Researcher: The binder covers a surface of helices, strands and loops on a type II toxin-antitoxin RelE/ParE family toxin from Oenococcus oeni, with hydrophobic side chains amid many charged ones.

The target sequence is: MLNFIFPASFNKKWRSLDLNDSDKEDLKYLIANYVKNVPLNDKGQKFPGDVIRKTAGAIKYRYAPSNTNQGKSGSYRIIYFIYSEDGQNVYFLDIYPKNVKENLTDEEENKIKVFIKKFKKELRKRRK

The starting antibody Fv is: VH: QVQLVQSGAEVKKPGASVKVSCKASGYTFTDYWISWVRQAPGQGLEWMGVISGKGLKDYAQKLQGRVTMTTDTSTSTAYMELRSLRSDDTAVYYCARESLFSLDVWGQGTTVTVSS VL: DIQMTQSPSSLSASVGDRVTITCRASEDIKNLLSWYQQKPGKAPKLLIYAAELLETGVPSRFSGSGSGTDFTLTISSLQPEDFATYYCQQNYSDGTFGQGTKLEIK

Predicted starting complex, target first:
Amino acid sequence: MLNFIFPASFNKKWRSLDLNDSDKEDLKYLIANYVKNVPLNDKGQKFPGDVIRKTAGAIKYRYAPSNTNQGKSGSYRIIYFIYSEDGQNVYFLDIYPKNVKENLTDEEENKIKVFIKKFKKELRKRRK
Amino acid sequence: QVQLVQSGAEVKKPGASVKVSCKASGYTFTDYWISWVRQAPGQGLEWMGVISGKGLKDYAQKLQGRVTMTTDTSTSTAYMELRSLRSDDTAVYYCARESLFSLDVWGQGTTVTVSS
Amino acid sequence: DIQMTQSPSSLSASVGDRVTITCRASEDIKNLLSWYQQKPGKAPKLLIYAAELLETGVPSRFSGSGSGTDFTLTISSLQPEDFATYYCQQNYSDGTFGQGTKLEIK
Repeated sequence: MLNFIFPASFNKKWRSLDLNDSDKEDLKYLIANYVKNVPLNDKGQKFPGDVIRKTAGAIKYRYAPSNTNQGKSGSYRIIYFIYSEDGQNVYFLDIYPKNVKENLTDEEENKIKVFIKKFKKELRKRRK
Repeated sequence: QVQLVQSGAEVKKPGASVKVSCKASGYTFTDYWISWVRQAPGQGLEWMGVISGKGLKDYAQKLQGRVTMTTDTSTSTAYMELRSLRSDDTAVYYCARESLFSLDVWGQGTTVTVSS
Repeated sequence: DIQMTQSPSSLSASVGDRVTITCRASEDIKNLLSWYQQKPGKAPKLLIYAAELLETGVPSRFSGSGSGTDFTLTISSLQPEDFATYYCQQNYSDGTFGQGTKLEIK
């Protein structure tokens, strides 16, 4: 029921950081395990990370690869969003190392907001 | 206005190297990645690799070992160097800004001709 | 490696025609597909991204659809300026392009 979508732009960044396919399976497992073990609330299924308010629903997740000797304090930041269509879809947008930047720039946030708004608008059209 | 301006045409002999420049303007260089794409005469488009404004990179597997991409953040310029040139490297070489899921702004192209 | 196959390789059509160009991926690429237009001697221009999202400034007669392995680009009413070669690109793994479809106007 949980689908993971890795765009080429995310995959290129993933590889440029020397992260491999095993690390990608680790990321999928960590997200799926969180979703499985966290109780549902009034607002539905909770996903790991914190919502970025200026992005129309993007989430910033602090990712620490399980097999790199780094803790959950996070070596990386992952930006993703969730949408429902034939199950729950985890759509990855960006990854960057913690030491590069703490937060997205205003330009980056606006780019994500525009994308998510257009994407959700097209999704609503298909449900009619 | 977002713009990518590339260096001029090059004529090279087999075995030589070529380095193409791509100067960016109208946006924050370090917020985007630059892809390189080439097009042989009468042929389609071939993705070569991508580099960030901070020098992180990912190359097409078939070009590993022959291609080097670099950036200079002080001049907002990306570079692509292709070594050990062969006649089938004759192409127009494009730089393009990578958006989230696509190549949204393209340079004008740089023709590289490799001939004896 | 993901292979992208476009159909047809070329076609001729008249102004006002509805034109459909297809792109097939060798494996499931979700909605991670872009369409580009290239006129002779010019750089490609982005038309569609994420299979169906229209790039800013692209005329509404262009539309994209599809998911998984089969994708289409449609021009609802062909205009003289639409004479070009069209490329799809998968954005799932590395960014492989289709071989192109040349659209000639009768």

Modeller: Every structure and effect here is predicted, and none rests on binding measurements. Numbering runs sequentially along each chain. Antibody residues are marked heavy or light, and unmarked ones belong to the target. Each candidate is compared with the parent, the best design so far.

Researcher: Take heavy W33Y with light E52D. The CDR-H1 tryptophan rests on K13 and S16, and the CDR-L2 glutamate lies against the similarly charged E122.

Modeller: The pair ranks better and becomes the parent. Tyrosine keeps both contacts and hydrogen-bonds to S16, while aspartate, still near E122, forms a salt bridge with K118. Either may help, despite a lost hydrogen bond between light N31 and target Y91.

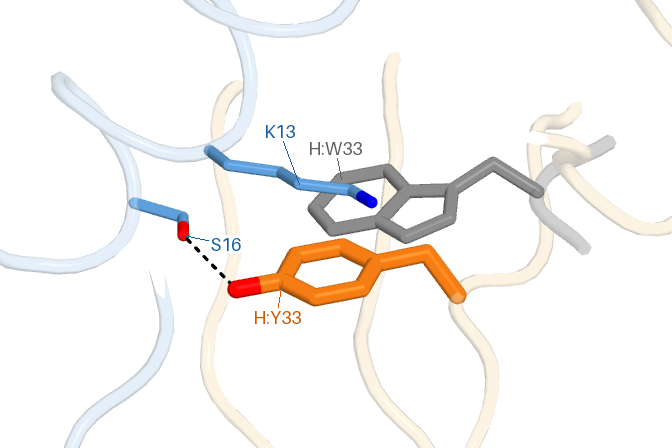
Heavy W33Y beside K13 and S16, with the old side chain gray, the new one orange and target residues blue. Each close-up shows one of several predicted models, with close polar atoms joined by dashes; a bond that most other predictions lack is treated as absent in the text.

Researcher: What about heavy K57Q with light N91S? The lysine grazes R15 and S16, and the CDR-L3 asparagine hydrogen-bonds to the backbone of A8 and S9.

Modeller: That is a large predicted loss, with no reliable placement of the antibody. Serine may be too short to reach S9, though the mutations aren't separated.

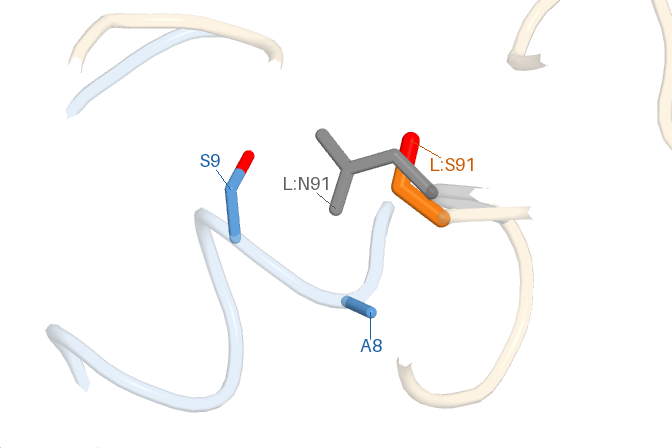
Light N91S with A8 and S9.

Researcher: And light N91L with heavy D58W? The CDR-H2 aspartate touches S16 and forms a salt bridge with R15.

Modeller: It ranks far worse, and the pose is uncertain. Leucine's side chain cannot hydrogen-bond and tryptophan may crowd the helix, so either could be responsible.

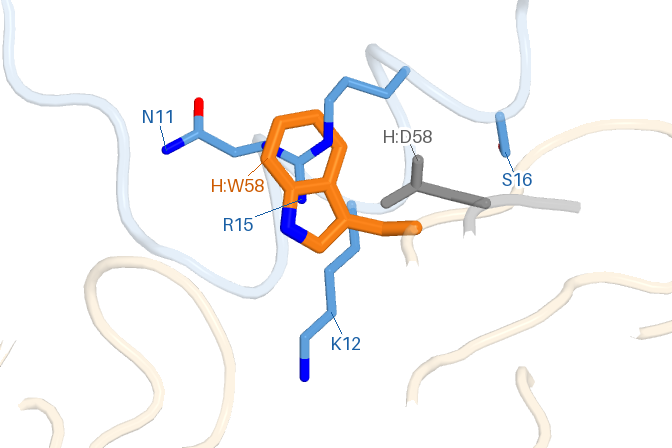
Heavy D58W overlaid on the parent's pose, near N11, K12, R15 and S16.

Researcher: Light Y49, in the framework, brushes K111 and V114. How does light Y49R fare?

Modeller: Predicted affinity falls sharply, and no dependable pose emerges. A positive charge beside K111 is plausibly repelled.

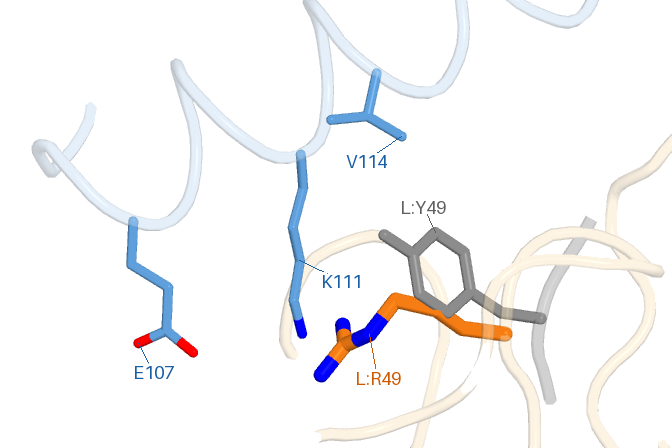
Light Y49R overlaid on the parent's pose, near E107, K111 and V114.

Researcher: Light A50 sits against F115. What does light A50L do?

Modeller: It is predicted to be very harmful, leaving the binding geometry unresolved. Alanine probably fills the available space already.

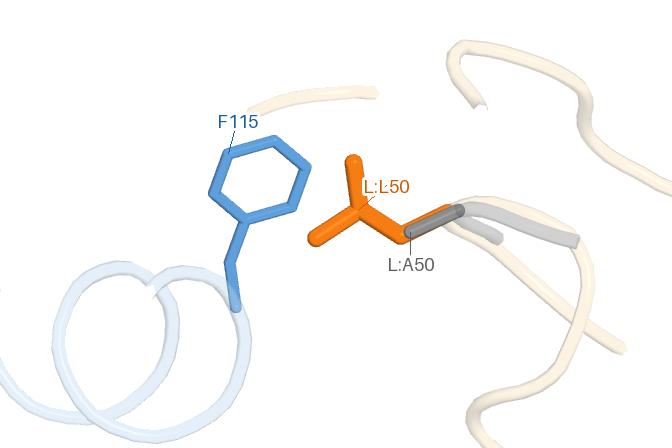
Light A50L overlaid on the parent's pose, beside F115.

Researcher: Consider heavy D58F with light D52K. These aspartates pair with R15 and K118, respectively.

Modeller: Together they are predicted to weaken binding greatly, with no trustworthy pose. Bulk near R15 or a positive charge facing K118 could explain it.

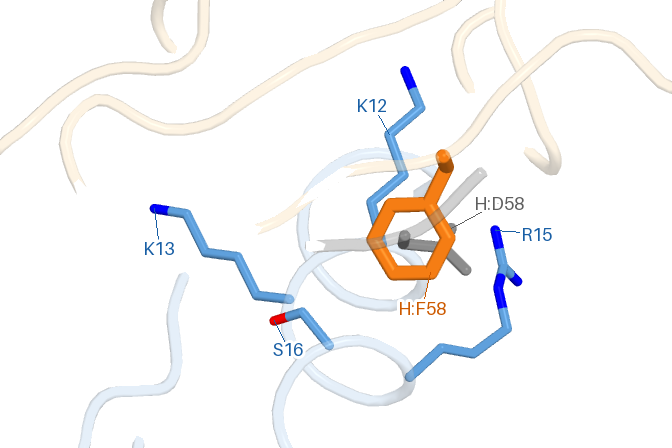
Heavy D58F with K12, K13, R15 and S16.

Researcher: Next, heavy L100I with light S93N. The CDR-H3 leucine contacts D94, E108 and I112, and its backbone bonds to S9. The serine skims A8 and N11.

Modeller: A predicted gain, so both carry forward. Isoleucine keeps those contacts and also reaches L93, while light N93 makes a backbone hydrogen bond with N11. Better hydrophobic packing, the new bond or both may contribute.

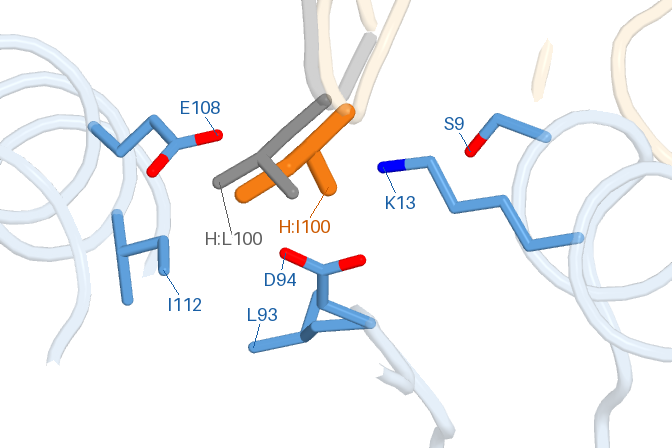
Heavy L100I among S9, K13, L93, D94, E108 and I112.

Researcher: What about heavy Y32F with heavy S35N? The tyrosine hydrogen-bonds to T105 and E107 and leans on E108, while the serine just reaches K12.

Modeller: This candidate ranks far worse and cannot be placed with confidence. Phenylalanine lacks the bonding hydroxyl, though the larger asparagine might also fit poorly.

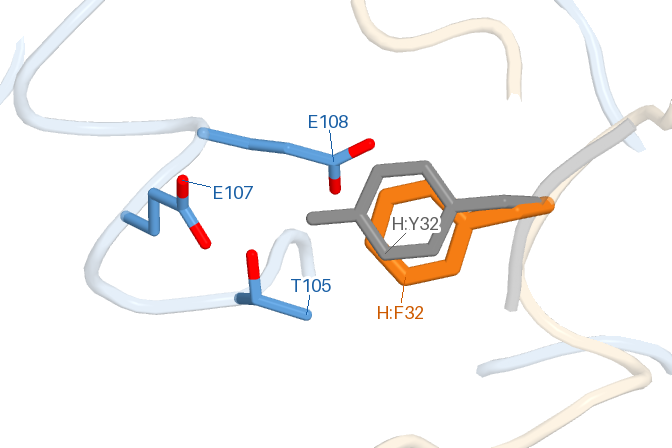
Heavy Y32F with T105, E107 and E108.

Researcher: In this parent, light D52 only grazes K118. And light D52Q?

Modeller: Predicted affinity falls. Glutamine brushes E122 instead. Losing the charge near K118 may matter, but such faint contacts explain little.

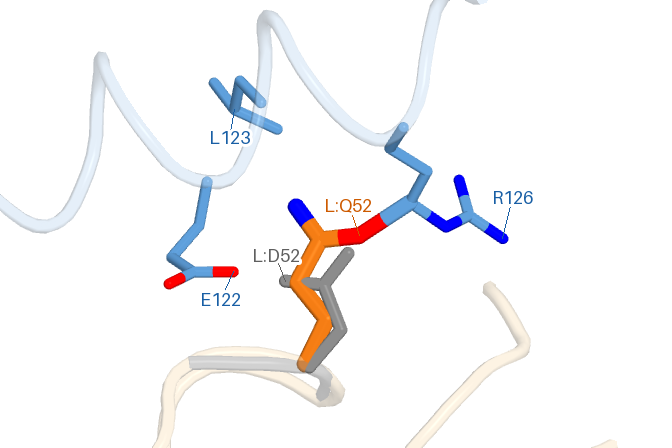
Light D52Q near E122, L123 and R126, with the parent overlaid on the new pose.

Researcher: How about heavy D58A, where the aspartate touches S16 and pairs with R15?

Modeller: It is predicted to be harmless, ranking about level, so the parent stays. Alanine touches both residues, and heavy Y59 gains a backbone hydrogen bond with R15. The salt bridge seems dispensable, so any harm from the aromatics here more likely comes from bulk.

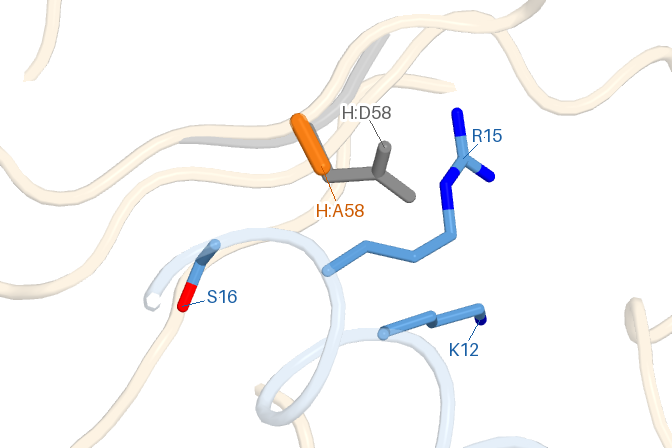
Heavy D58A with K12, R15 and S16.

Researcher: Take heavy D31N with light Y92W. The aspartate has a backbone hydrogen bond with K101 and rests on T105. The tyrosine lightly touches I5 through A8, and N11.

Modeller: The result is a predicted loss. Tryptophan packs against I5 and bonds backbone to backbone with A8, but asparagine keeps only faint contacts, and heavy F101 leaves K111. Those losses may outweigh the additions.

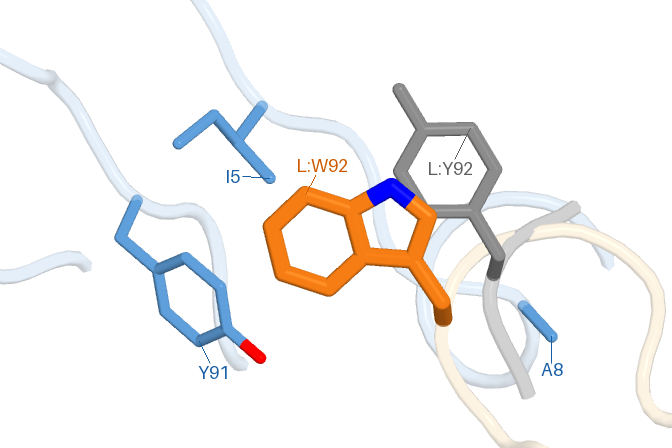
Light Y92W with target I5, A8 and Y91.

Researcher: And heavy S35G alone, at the serine that just reaches K12?

Modeller: It ranks worse. Glycine has no lasting target contact. So slight a contact hardly explains that; serine may instead support the neighbouring loops.

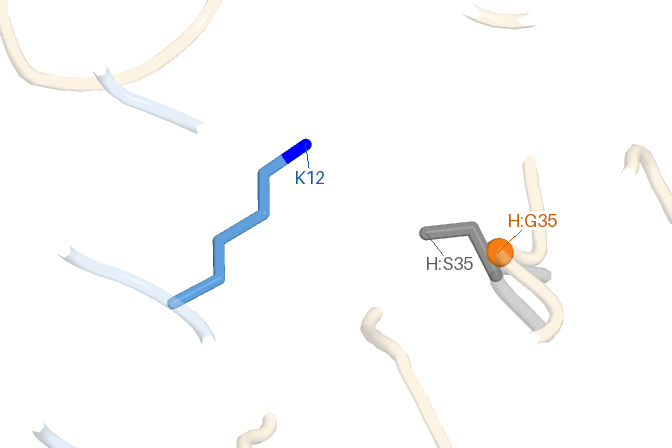
Heavy S35G near K12.

Researcher: Heavy Y33 lies on K13 and hydrogen-bonds to S16. What happens with heavy Y33A?

Modeller: A large predicted loss follows. Alanine makes no stable contact, although heavy V50 now meets K12. The ring appears important for covering this helix.

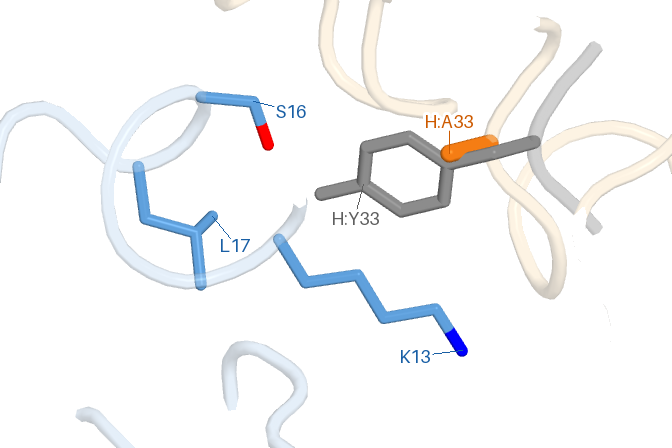
Heavy Y33A with K13, S16 and L17.

Researcher: Consider light N31I with light G95P. The asparagine hydrogen-bonds to target Y91 in this parent, and the glycine skims A8.

Modeller: The pair is predicted to weaken binding. Isoleucine meets F115 and F119, proline meets K12, and light D94 pairs with R15. However, the bonds to Y91 and from light N93 to N11 disappear, which may cost more.

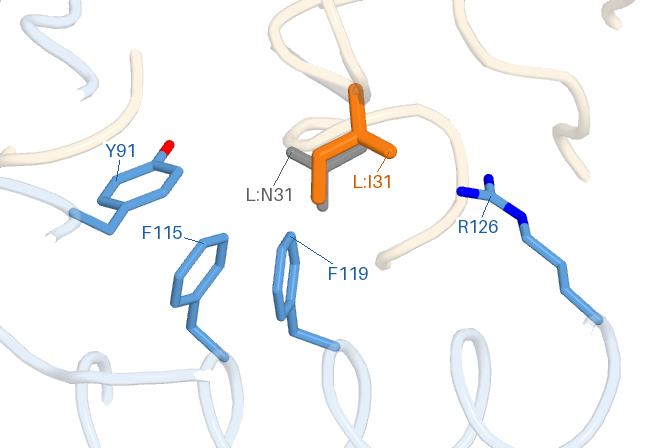
Light N31I with target Y91, F115, F119 and R126.

Researcher: Heavy S99, in CDR-H3, brushes S9 and K111. What about heavy S99G?

Modeller: Predicted affinity rises, making this the parent. Glycine only grazes S9, but neighbouring heavy E98 now packs against S9 and K12. Removing the side chain probably lets the loop settle closer.

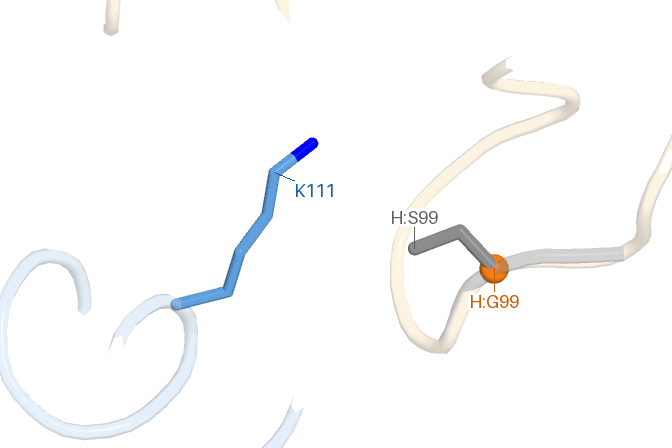
Heavy S99G near K111.

Researcher: And heavy G99Y with heavy D104G? The glycine grazes S9, and the aspartate sits near the similarly charged E107.

Modeller: They rank far worse. Tyrosine reaches E108 and K111, and heavy G104 has no lasting contact. Heavy E98 loses its packing on S9 and K12, and light Y92 leaves I5. The ring may displace the loop, or the aspartate may have held its shape.

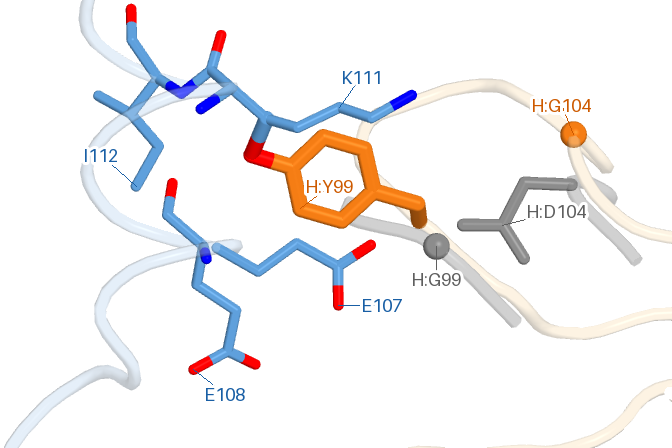
Heavy G99Y and heavy D104G with E107, E108, K111 and I112.

Researcher: How about heavy R97Y with light G95A? The arginine forms a salt bridge with E107, and the glycine skims A8.

Modeller: They are predicted to be very harmful. Tyrosine merely brushes E108, and alanine brushes A8 and K12. Heavy Y33 and heavy K54 gain contacts, but heavy D31 and heavy Y32 lose their bonds to K101 and T105. Losing the bridge may shift the heavy chain, though alanine could share the blame.

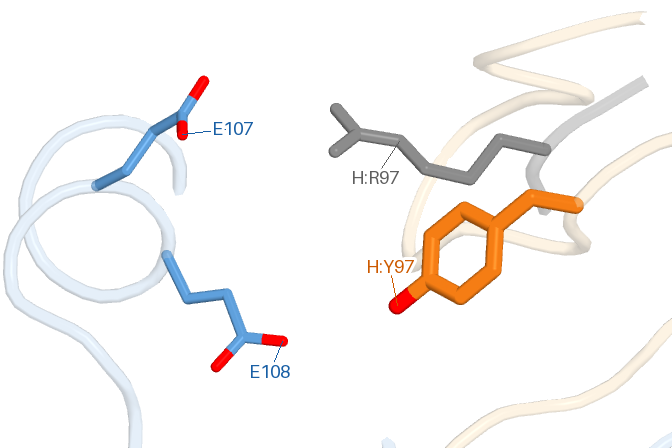
Heavy R97Y with E107 and E108.

Researcher: Which design comes out best overall?

Modeller: The one carrying heavy W33Y, S99G and L100I with light E52D and S93N. It ranks far better than the start, with a confidently predicted interface.

Its sequence is: VH: QVQLVQSGAEVKKPGASVKVSCKASGYTFTDYYISWVRQAPGQGLEWMGVISGKGLKDYAQKLQGRVTMTTDTSTSTAYMELRSLRSDDTAVYYCAREGIFSLDVWGQGTTVTVSS VL: DIQMTQSPSSLSASVGDRVTITCRASEDIKNLLSWYQQKPGKAPKLLIYAADLLETGVPSRFSGSGSGTDFTLTISSLQPEDFATYYCQQNYNDGTFGQGTKLEIK

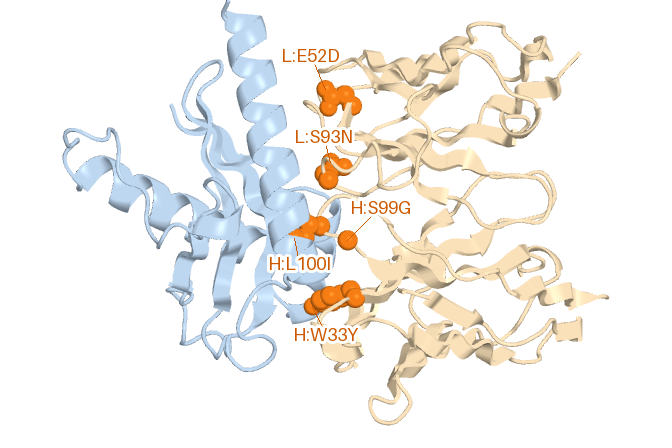
The final complex, with the target pale blue, the binder pale orange and side chains changed from the start as orange spheres.

Researcher: So what does this target want from a binder?

Modeller: The predictions favor hydrophobic side chains, heavy I100 and heavy F101, against L93 and I112, with F115 covered by heavy F101, light L53 and a small light A50. They favor tyrosine at heavy 33 over K13 and S16, and glycine at heavy 99 beside heavy E98, which pairs with K12.

Around these, they favor keeping heavy R97 opposite E107, heavy Y32 bonded to T105, and light N91 and light N93 bonding along A8 to N11, though that evidence comes from paired mutations. Aspartate suits light 52 better than glutamine, and heavy 58 tolerates aspartate or alanine. The predictions argue against bulk at light 50, arginine at light 49, trimming heavy 33 or heavy 35, and, less certainly, aromatics at heavy 58 or heavy 99.